An arginine on a strand marks the binding site of our target, a DUF559 domain-containing protein from the Microgenomates group. Around it, strands, loops and helices offer a mix of charged and nonpolar side chains. Facing it is an 88-residue helical minibinder. Every structure and binding effect here is computed, and none has been measured.

Target sequence: MKFPYNSPLMVDRRRQLRAQSSKPEDILWNQIKNNKLGFKFRRQYSIQSYVLDFFCPEKRINIEIDGRQHAKSLEYDQYRDRYMNALDIIVLRFSAQRIFHDLDTVIKEIMSLS

Starting binder: QQEDEEDEAEDRWYALLDALRALIVALLFEQGGLSEEEIRRIARRYFRKVDKKLEKVRKKYPKNLDKDFFDKQYKKMEHFILQLLKKQ

Co-folded model of the target and the binder:
């Protein structure tokens, strides 16, 4: 009598094929954390009622990553960015696609503000 | 990774300075154009309150909260105020 054998390798292979891709926020953070660019960034930084993806308090630079699942309207982003500008904060917005595929240009753009 | 206690103290200062910036913006929009002298007086009082509140923290971590740090932040706040007044 022969039963089907459930191989642990087949289960592990399917899980490996579904391996998580890094979030664009984590990809960018790994490039800028620990003062790597000469700017000390913080992530998930609160200013008033807003949570900023990344913020350098000394240079007053806010970096935002726009994902496909961003539910907020263009009007909200325009108002939010005007408010940040009124607080003397420079806002840089990058698409998740640029983080995935053009990271070097993103880093160069951030460094151009030094 | 554990937060550097000096970074945490510095971040508390930045948060208070940003609260001051938000207060100044709100006063300008709500009060209809306070004079430069009035805004500078408010900023100086706020700076003194913030400095007193963080005195214990500053003594514990003097390297990143020294006189040069405070002078730089005051100069940045002065520049911020002047830019806002120009837009008014």
């Amino acid at each position: 009598m022969k039963f089907p054998y459930n191989s642990p390798l087949m289960v592990d292979r399917r899980r490996q094929l579904r391996a998580q891709s890094s979030k664009p926020e984590d990809i960018l953070w790994n490039q800028i954390k620990n003062n790597k660019l000469g700017f000390k960034f913080r992530r998930q930084y609160s200013i008033q009622s807003y949570v900023l993806d990344f913020f350098c308090p000394e240079k007053r630079i806010n970096i935002e990553i726009d994902g496909r699942q961003h539910a907020k309207s263009l009007e909200y982003d325009q108002y939010r960015d005007r408010y940040m500008n009124a607080l003397d904060i420079i806002v840089l917005r990058f698409s998740a696609q640029r983080i995935f595929h053009d990271l070097d240009t993103v880093i160069k753009e951030i460094m151009s503000l030094s | 990774q554990q937060e550097d206690e000096e970074d945490e103290a510095e971040d508390r200062w930045y948060a208070l300075l940003d609260a001051l910036r938000a207060l100044i913006v709100a006063l300008l929009f709500e009060q209809g154009g306070l004079s430069e002298e009035e805004i500078r007086r408010i900023a100086r009082r706020y700076f003194r309150k913030v400095d007193k509140k963080l005195e214990k923290v500053r003594k514990k971590y003097p390297k990143n909260l020294d006189k040069d740090f405070f002078d730089k932040q005051y100069k940045k706040m002065e520049h911020f105020i002047l830019q806002l007044l120009k837009k008014q």

That arginine is target R60. On the binder's first helix, D18 forms a salt bridge with it, and R21 lies against it despite their like charges. Binder D7 and D11 pair with target K40 and R42, respectively. Each trial mutates the reference, the best design so far, which begins as the starting binder. Residues belong to the binder unless marked as the target's.

Q: Is it true that A15->D + A22->I would leave binding to the target unaffected?

A: No, predicted binding rises. Both positions lie on the first helix. A15 only grazed target Y45, whereas aspartate hydrogen-bonds to it and forms a salt bridge with target R42. A22 rested on target Q48, and the larger isoleucine also reaches the nonpolar target I47 and L87. Elsewhere, D11 gains a salt bridge to target K40, and D18 a hydrogen bond to target Y45. Either mutation could be responsible, and both enter the reference.

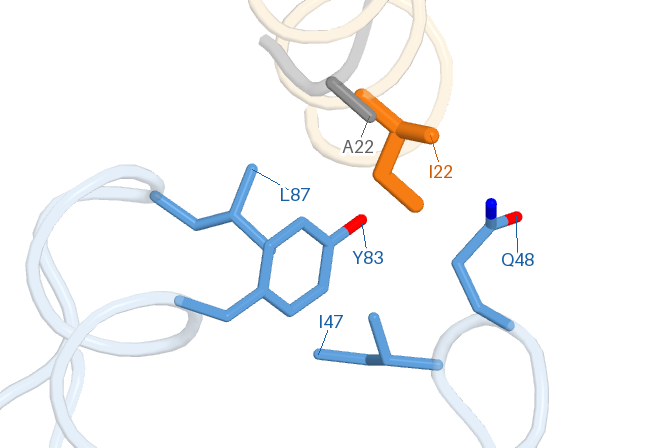
A22->I beside target I47, Q48, Y83 and L87, with the old side chain gray, the new one orange and target residues blue. In every panel, a dashed line is a polar contact in that particular model; some don't hold up in repeat predictions, and the text doesn't count them.

Q: True or false: the D11->Y + D15->E variant binds the target less tightly than the reference does.

A: True, it is predicted to bind far less tightly, and it cannot be placed reliably on the target. D11, on the first helix, paired with target K40 and leaned on target R42, and tyrosine removes its charge. Glutamate keeps the charge at 15 but extends it by a carbon. Either change may spoil the fit to this basic patch.

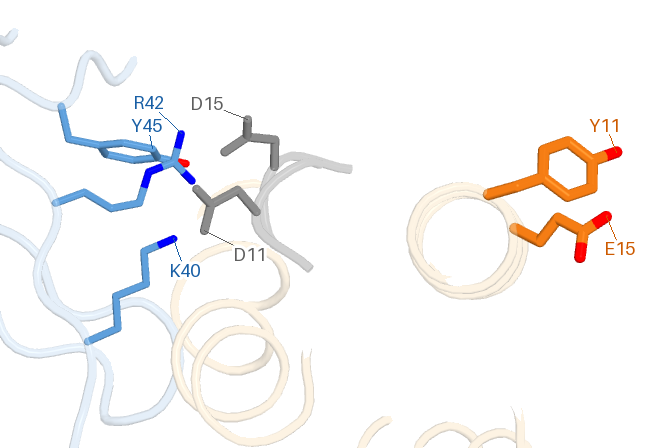
D11->Y + D15->E laid onto the reference pose, near target K40, R42 and Y45.

Q: Does the D15->S variant show enhanced affinity over the reference?

A: No, predicted affinity is greatly diminished, and no dependable bound arrangement emerges. Serine is short and neutral, so it cannot replace the salt bridge to target R42 and may not reach target Y45. That suggests the carboxylate matters, though it hardly explains so large a loss, since the starting binder docked with alanine here.

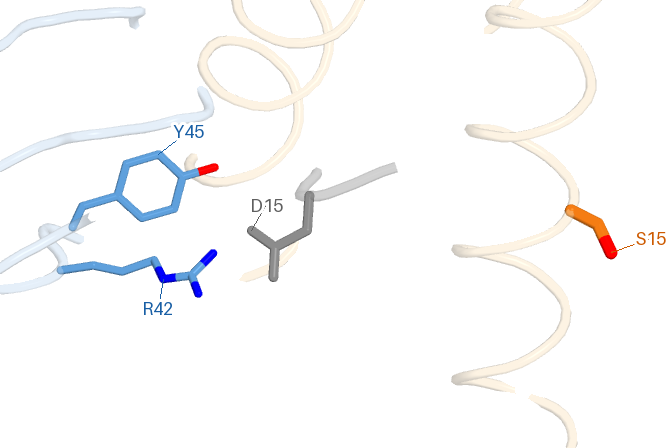
D15->S superimposed on the reference pose, with target R42 and Y45.

Q: Tell me whether R21->N affects how the binder binds the target.

A: It seems to: modelled binding weakens sharply, and the binder's placement becomes uncertain. Removing a positive charge beside target R60 sounds helpful, but R21 also lay against that residue and target L87. Asparagine is probably too short to cover the same surface.

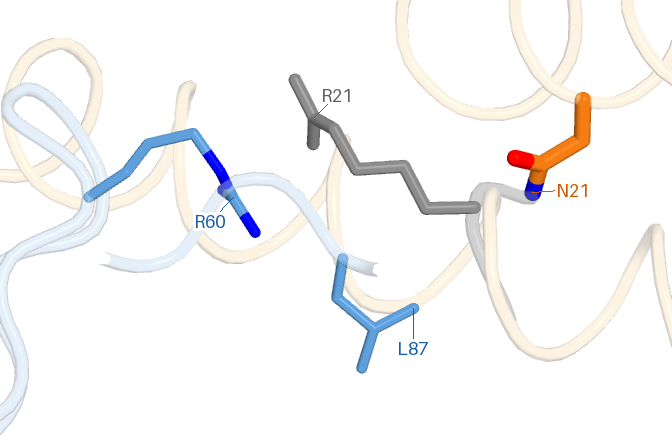
R21->N laid onto the reference pose, beside target R60 and L87.

Q: Would Y14->N + F80->Y likely compromise the binder's hold on the target?

A: Yes, severely so in the prediction, which settles on no clear complex. On the first helix, the ring of Y14 covered target P57 and E58, and asparagine offers much less surface. On the third, F80 met target L87 and D88, where tyrosine adds a hydroxyl to accommodate. We cannot separate the effects.

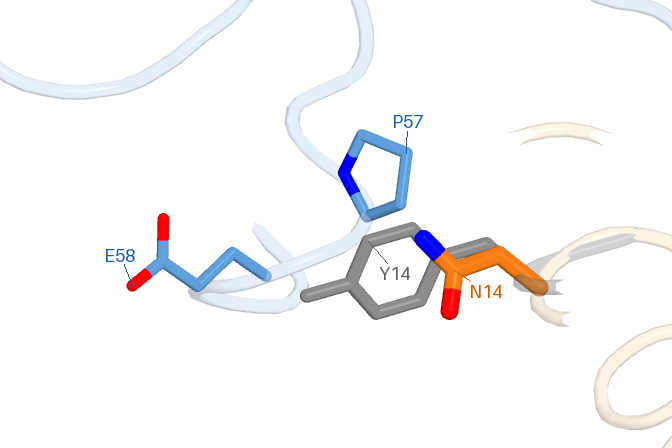
Y14->N with target P57 and E58.

Q: Is it true that D11->Y alone would leave binding unaffected?

A: No, computed binding drops steeply, with no trustworthy docking. This mutation is therefore harmful even without D15->E. The likely reason is that a bulky neutral ring cannot pair with target K40 and fits poorly against target R42.

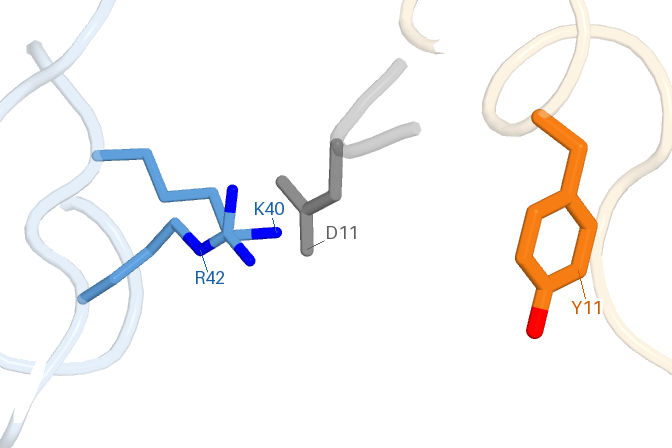
D11->Y overlaid on the reference pose, near target K40 and R42.

Q: True or false: the R21->E + V25->I variant binds less tightly than the reference.

A: True, predicted binding is far weaker, and the complex is ill-defined. Glutamate ought to attract target R60, but it lacks arginine's reach. One turn along the helix, V25 touched target L87, and isoleucine may crowd that spot. In this pairing, at least, complementary charge is not enough.

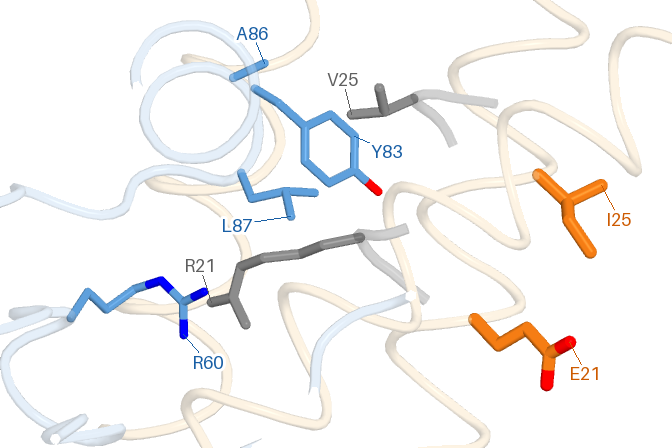
R21->E + V25->I laid onto the reference pose, with target R60, Y83, A86 and L87.

Q: Does the D15->F + D18->E variant show enhanced affinity over the reference?

A: No, expected affinity is much diminished, and the binder finds no convincing seat. Phenylalanine cannot reproduce the polar bonds of D15 to target R42 and Y45. Glutamate at 18 keeps the charge that paired with target R60 but moves it. The earlier serine result casts suspicion on position 15 without clearing 18.

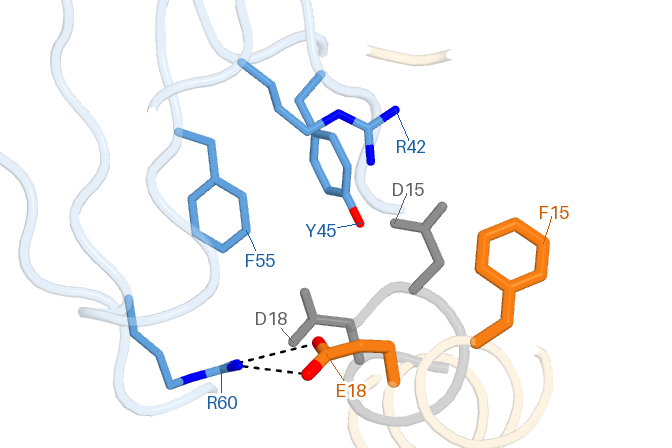
D15->F + D18->E among target R42, Y45, F55 and R60.

Q: Tell me whether Y14->L + D18->A affects binding.

A: It seems to: predicted binding weakens greatly, leaving no reliable structure to inspect. Leucine replaces the flat ring over target P57 and E58 with a branched side chain, while alanine gives up the bonds to target Y45 and R60 and offers little in exchange. Either loss could contribute.

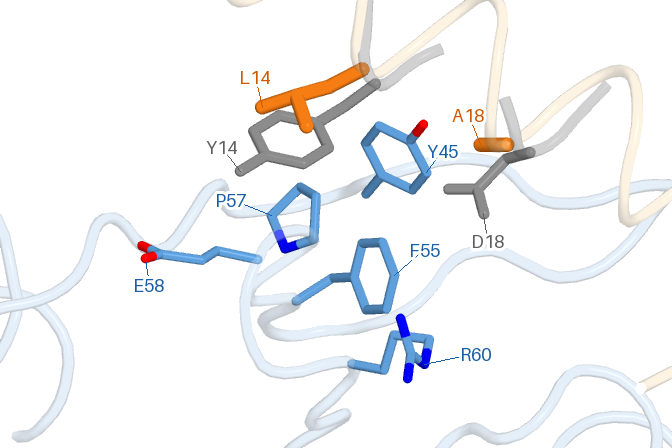
Y14->L + D18->A with target Y45, F55, P57, E58 and R60.

Q: Would D15->K + D18->S likely compromise the binder's hold?

A: Yes, the modelled hold is far poorer and its geometry uncertain. Lysine brings a positive charge to where aspartate paired with target R42, so repulsion is plausible. Serine at 18 also forfeits the salt bridge to target R60, at a cost this trial cannot isolate.

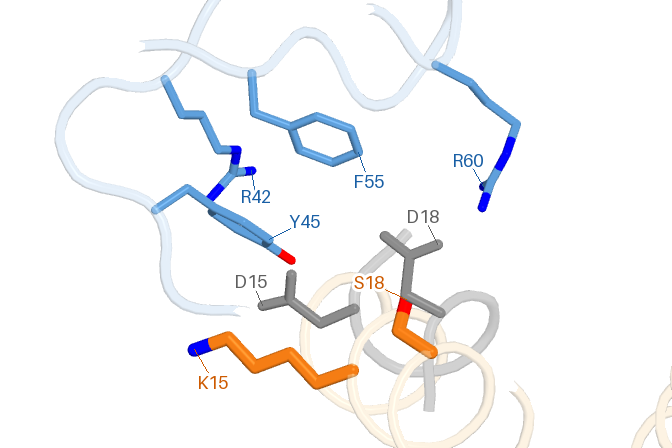
D15->K + D18->S near target R42, Y45, F55 and R60.

Q: Is it true that R21->W + I22->K would leave binding unaffected?

A: No, predicted binding falls a long way, and no firm pose remains. I22 nestled against target I47, Q48 and L87, a largely nonpolar patch that probably disfavors a charged lysine. Tryptophan, meanwhile, puts a rigid ring system where flexible arginine lay along target R60 and L87.

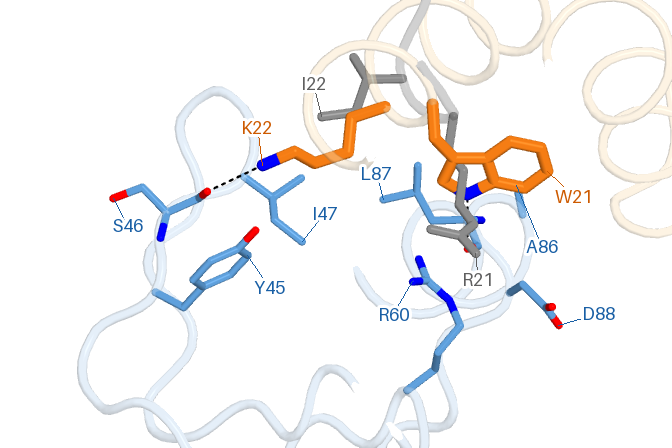
R21->W + I22->K amid target residues including I47, R60 and L87.

Q: True or false: the D18->S + R21->F variant binds less tightly than the reference.

A: True, it is computed to bind much less tightly, with its position on the target unresolved. Both residues touched target R60. Serine drops the salt bridge, and phenylalanine removes the like charge but changes the shape. Polar, acidic and aromatic replacements for R21 have all fared badly, though only asparagine was tried alone.

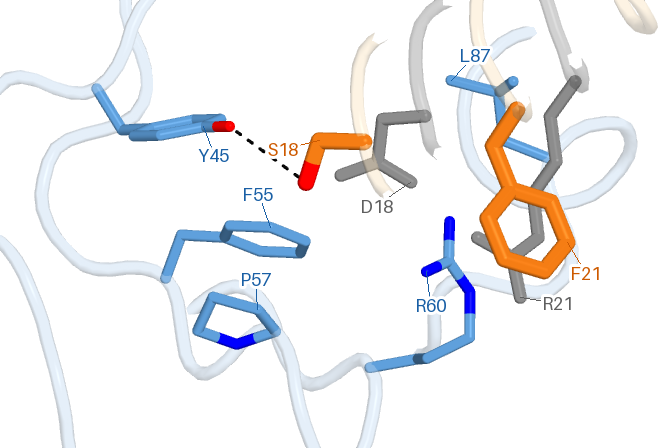
D18->S + R21->F with target Y45, F55, P57, R60 and L87.

Q: Does the E36->D + Q83->K variant show enhanced affinity over the reference?

A: Yes, predicted affinity is greatly enhanced. E36, on the second helix, had no lasting partner, but the shorter aspartate forms a salt bridge with target R82. Position 83, on the third helix, makes no steady contact before or after.

The binder also shifts. V25 and F29 settle on target Y83, and R40 on target N85, while R21 leaves target L87, and F80 leaves target L87 and D88. Closer engagement of the target's helical surface plausibly explains the gain, although neither mutation is isolated. Both join the reference.

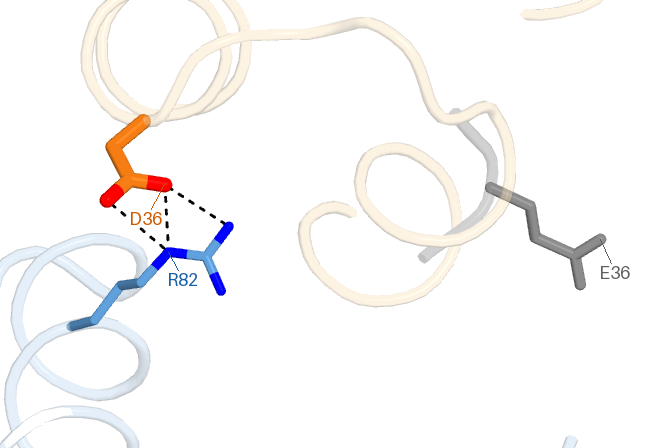
E36->D beside target R82, with the old binder laid onto the new pose.

Q: Tell me whether D7->W affects binding.

A: It seems to: computed binding weakens. Near the start of the first helix, D7 rested against target K40 and paired with its charge. Tryptophan lies on target R42 instead, and that packing apparently does not repay the lost salt bridge.

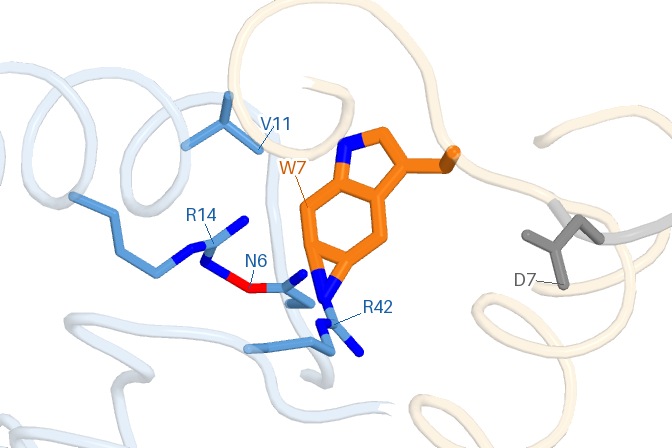
D7->W with target N6, V11, R14 and R42, the old binder laid onto the new pose.

Q: Would R12->M likely compromise the binder's hold?

A: Yes, the predicted hold loosens greatly. Neither side chain at this first-helix position stays in touch with the target, yet the binder moves. F80 returns to target L87 and D88, and K83 pairs with target D88. In exchange, D36 loses target R82, F29 loses target Y83, and R40 loses target N85. This supports the value of that helical surface, but the contacts do not explain why the binder moves.

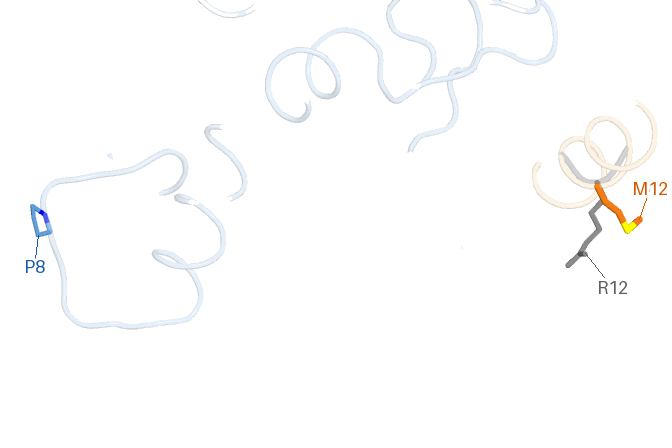
R12->M with target P8.

Q: Is it true that F70->I + Y74->L would leave binding unaffected?

A: No, modelled binding drops sharply. These third-helix positions have no persistent target contact in either form. The pose shifts nonetheless, bringing F29 onto target Y79 and A86 and taking R40 off target N85. Replacing aromatic rings with smaller side chains may alter how the binder's own helices pack, but that is conjecture.

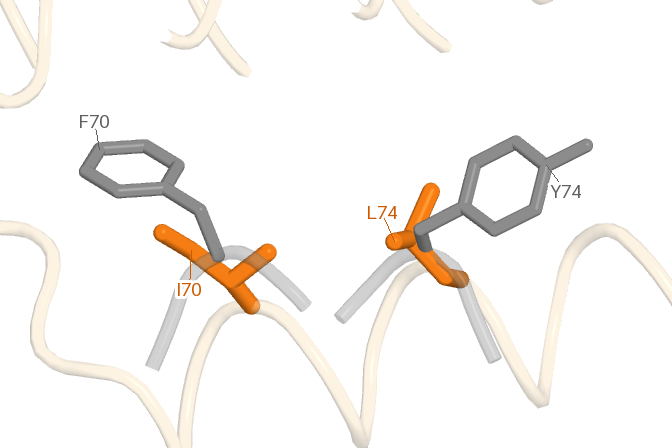
F70->I + Y74->L, with the old binder laid onto the new pose and no target residue near enough to draw.

Q: True or false: the D7->K + I39->V variant binds less tightly than the reference.

A: True, it is expected to bind far less tightly. Lysine at 7 loses the salt bridge to target K40 and finds no other partner. On the second helix, isoleucine and valine at 39 both merely brush target A86. The charge reversal is the likelier cause, in keeping with D7->W, though it is not tested alone.

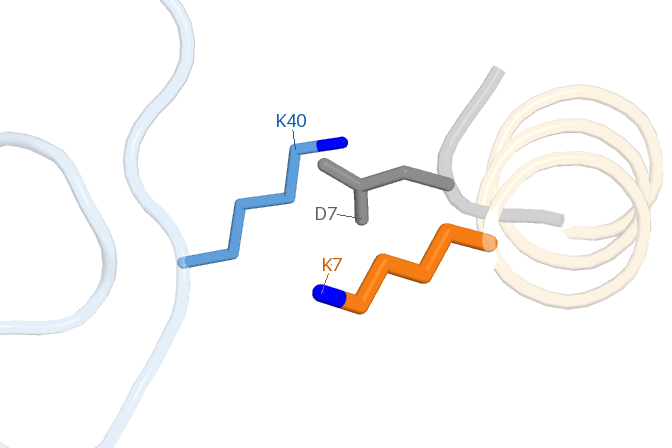
D7->K beside target K40.

Q: Does the D18->H + Y74->K variant show enhanced affinity over the reference?

A: No, predicted affinity is heavily diminished, with no credible bound structure. Histidine, mostly neutral, would give up the salt bridge to target R60. Y74 had no steady target contact, but it also changed in an earlier losing variant, so lysine there could be doing the harm from within the binder.

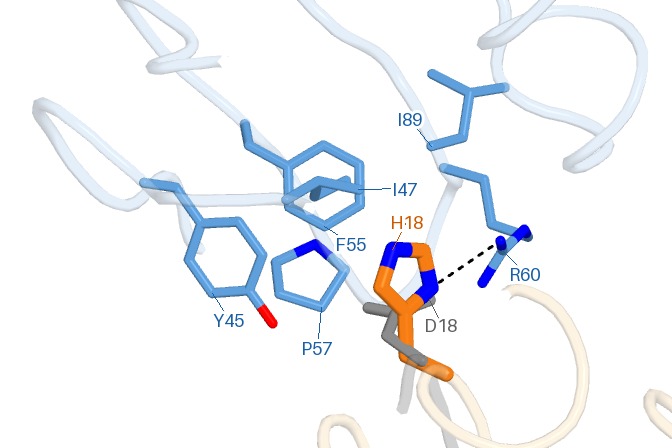
D18->H among target Y45, I47, F55, P57, R60 and I89.

Q: Tell me whether D18->Y affects how the binder binds the target.

A: It seems to: predicted binding improves. The salt bridge to target R60 goes, but tyrosine fits against target F55, P57 and I89 and hydrogen-bonds to the backbone of target P57. F29 gains target A86, while R21 stops packing against target R60, and F47 against target D88. A large ring with a polar tip appears to suit this nonpolar patch better than an acid does. The earlier losses involving position 18 all carried another mutation, so they never proved aspartate essential. Y18 enters the reference.

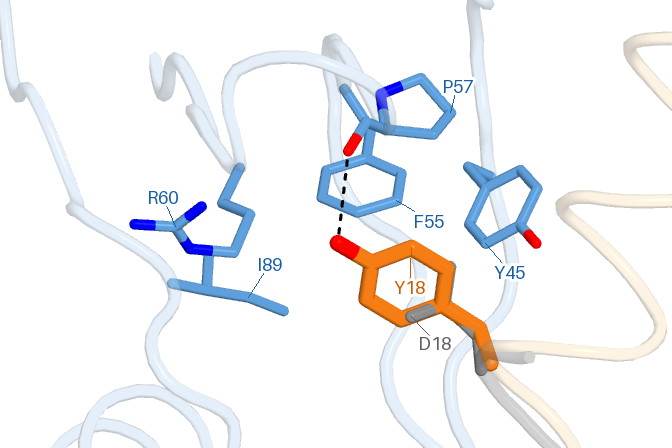
D18->Y with target Y45, F55, P57, R60 and I89.

The best design overall carries A15->D + D18->Y + A22->I + E36->D + Q83->K. It is predicted to bind far better than the start, with a confidently modelled interface.

Final binder: QQEDEEDEAEDRWYDLLYALRILIVALLFEQGGLSDEEIRRIARRYFRKVDKKLEKVRKKYPKNLDKDFFDKQYKKMEHFILKLLKKQ

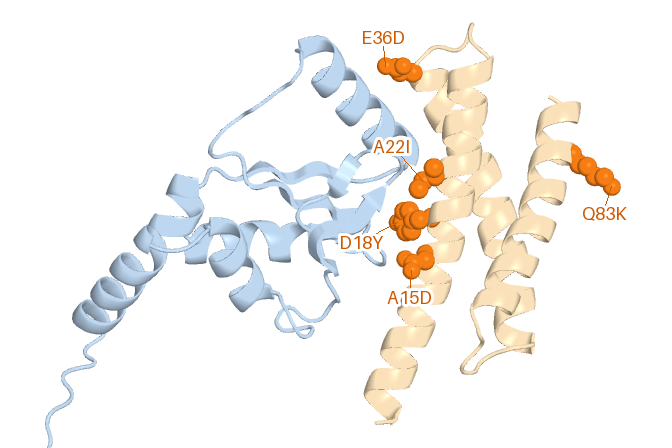
The whole final complex, with the target pale blue, the binder pale orange and side chains that differ from the start as orange spheres.

So what does this target want? At its basic patch, the predictions favor short acids on the first helix: D11 for target K40, and D15 for target R42 and Y45. Aspartate is also preferred at 7, although it is not among the final contacts. Next they favor aromatic rings, with Y14 over target P57 and E58, and Y18 against target F55, P57 and I89. Further along, the nonpolar I22, V25 and F29 together cover target I47, Y83, A86 and L87.

The second helix completes the modelled interface. D36 pairs with target R82, the basic R40 and R44 pair with target D88, R40 also hydrogen-bonds to target N85, and F47 rests on target L87.

The predictions argue against removing the acids at 7, 11 and 15, and, on the weaker evidence of paired mutations, against losing the ring at 14 or putting lysine at 22. They favor keeping R21 despite its like charge with target R60. They also favor leaving R12, F70 and Y74 alone, since changes away from the interface can still move the whole binder.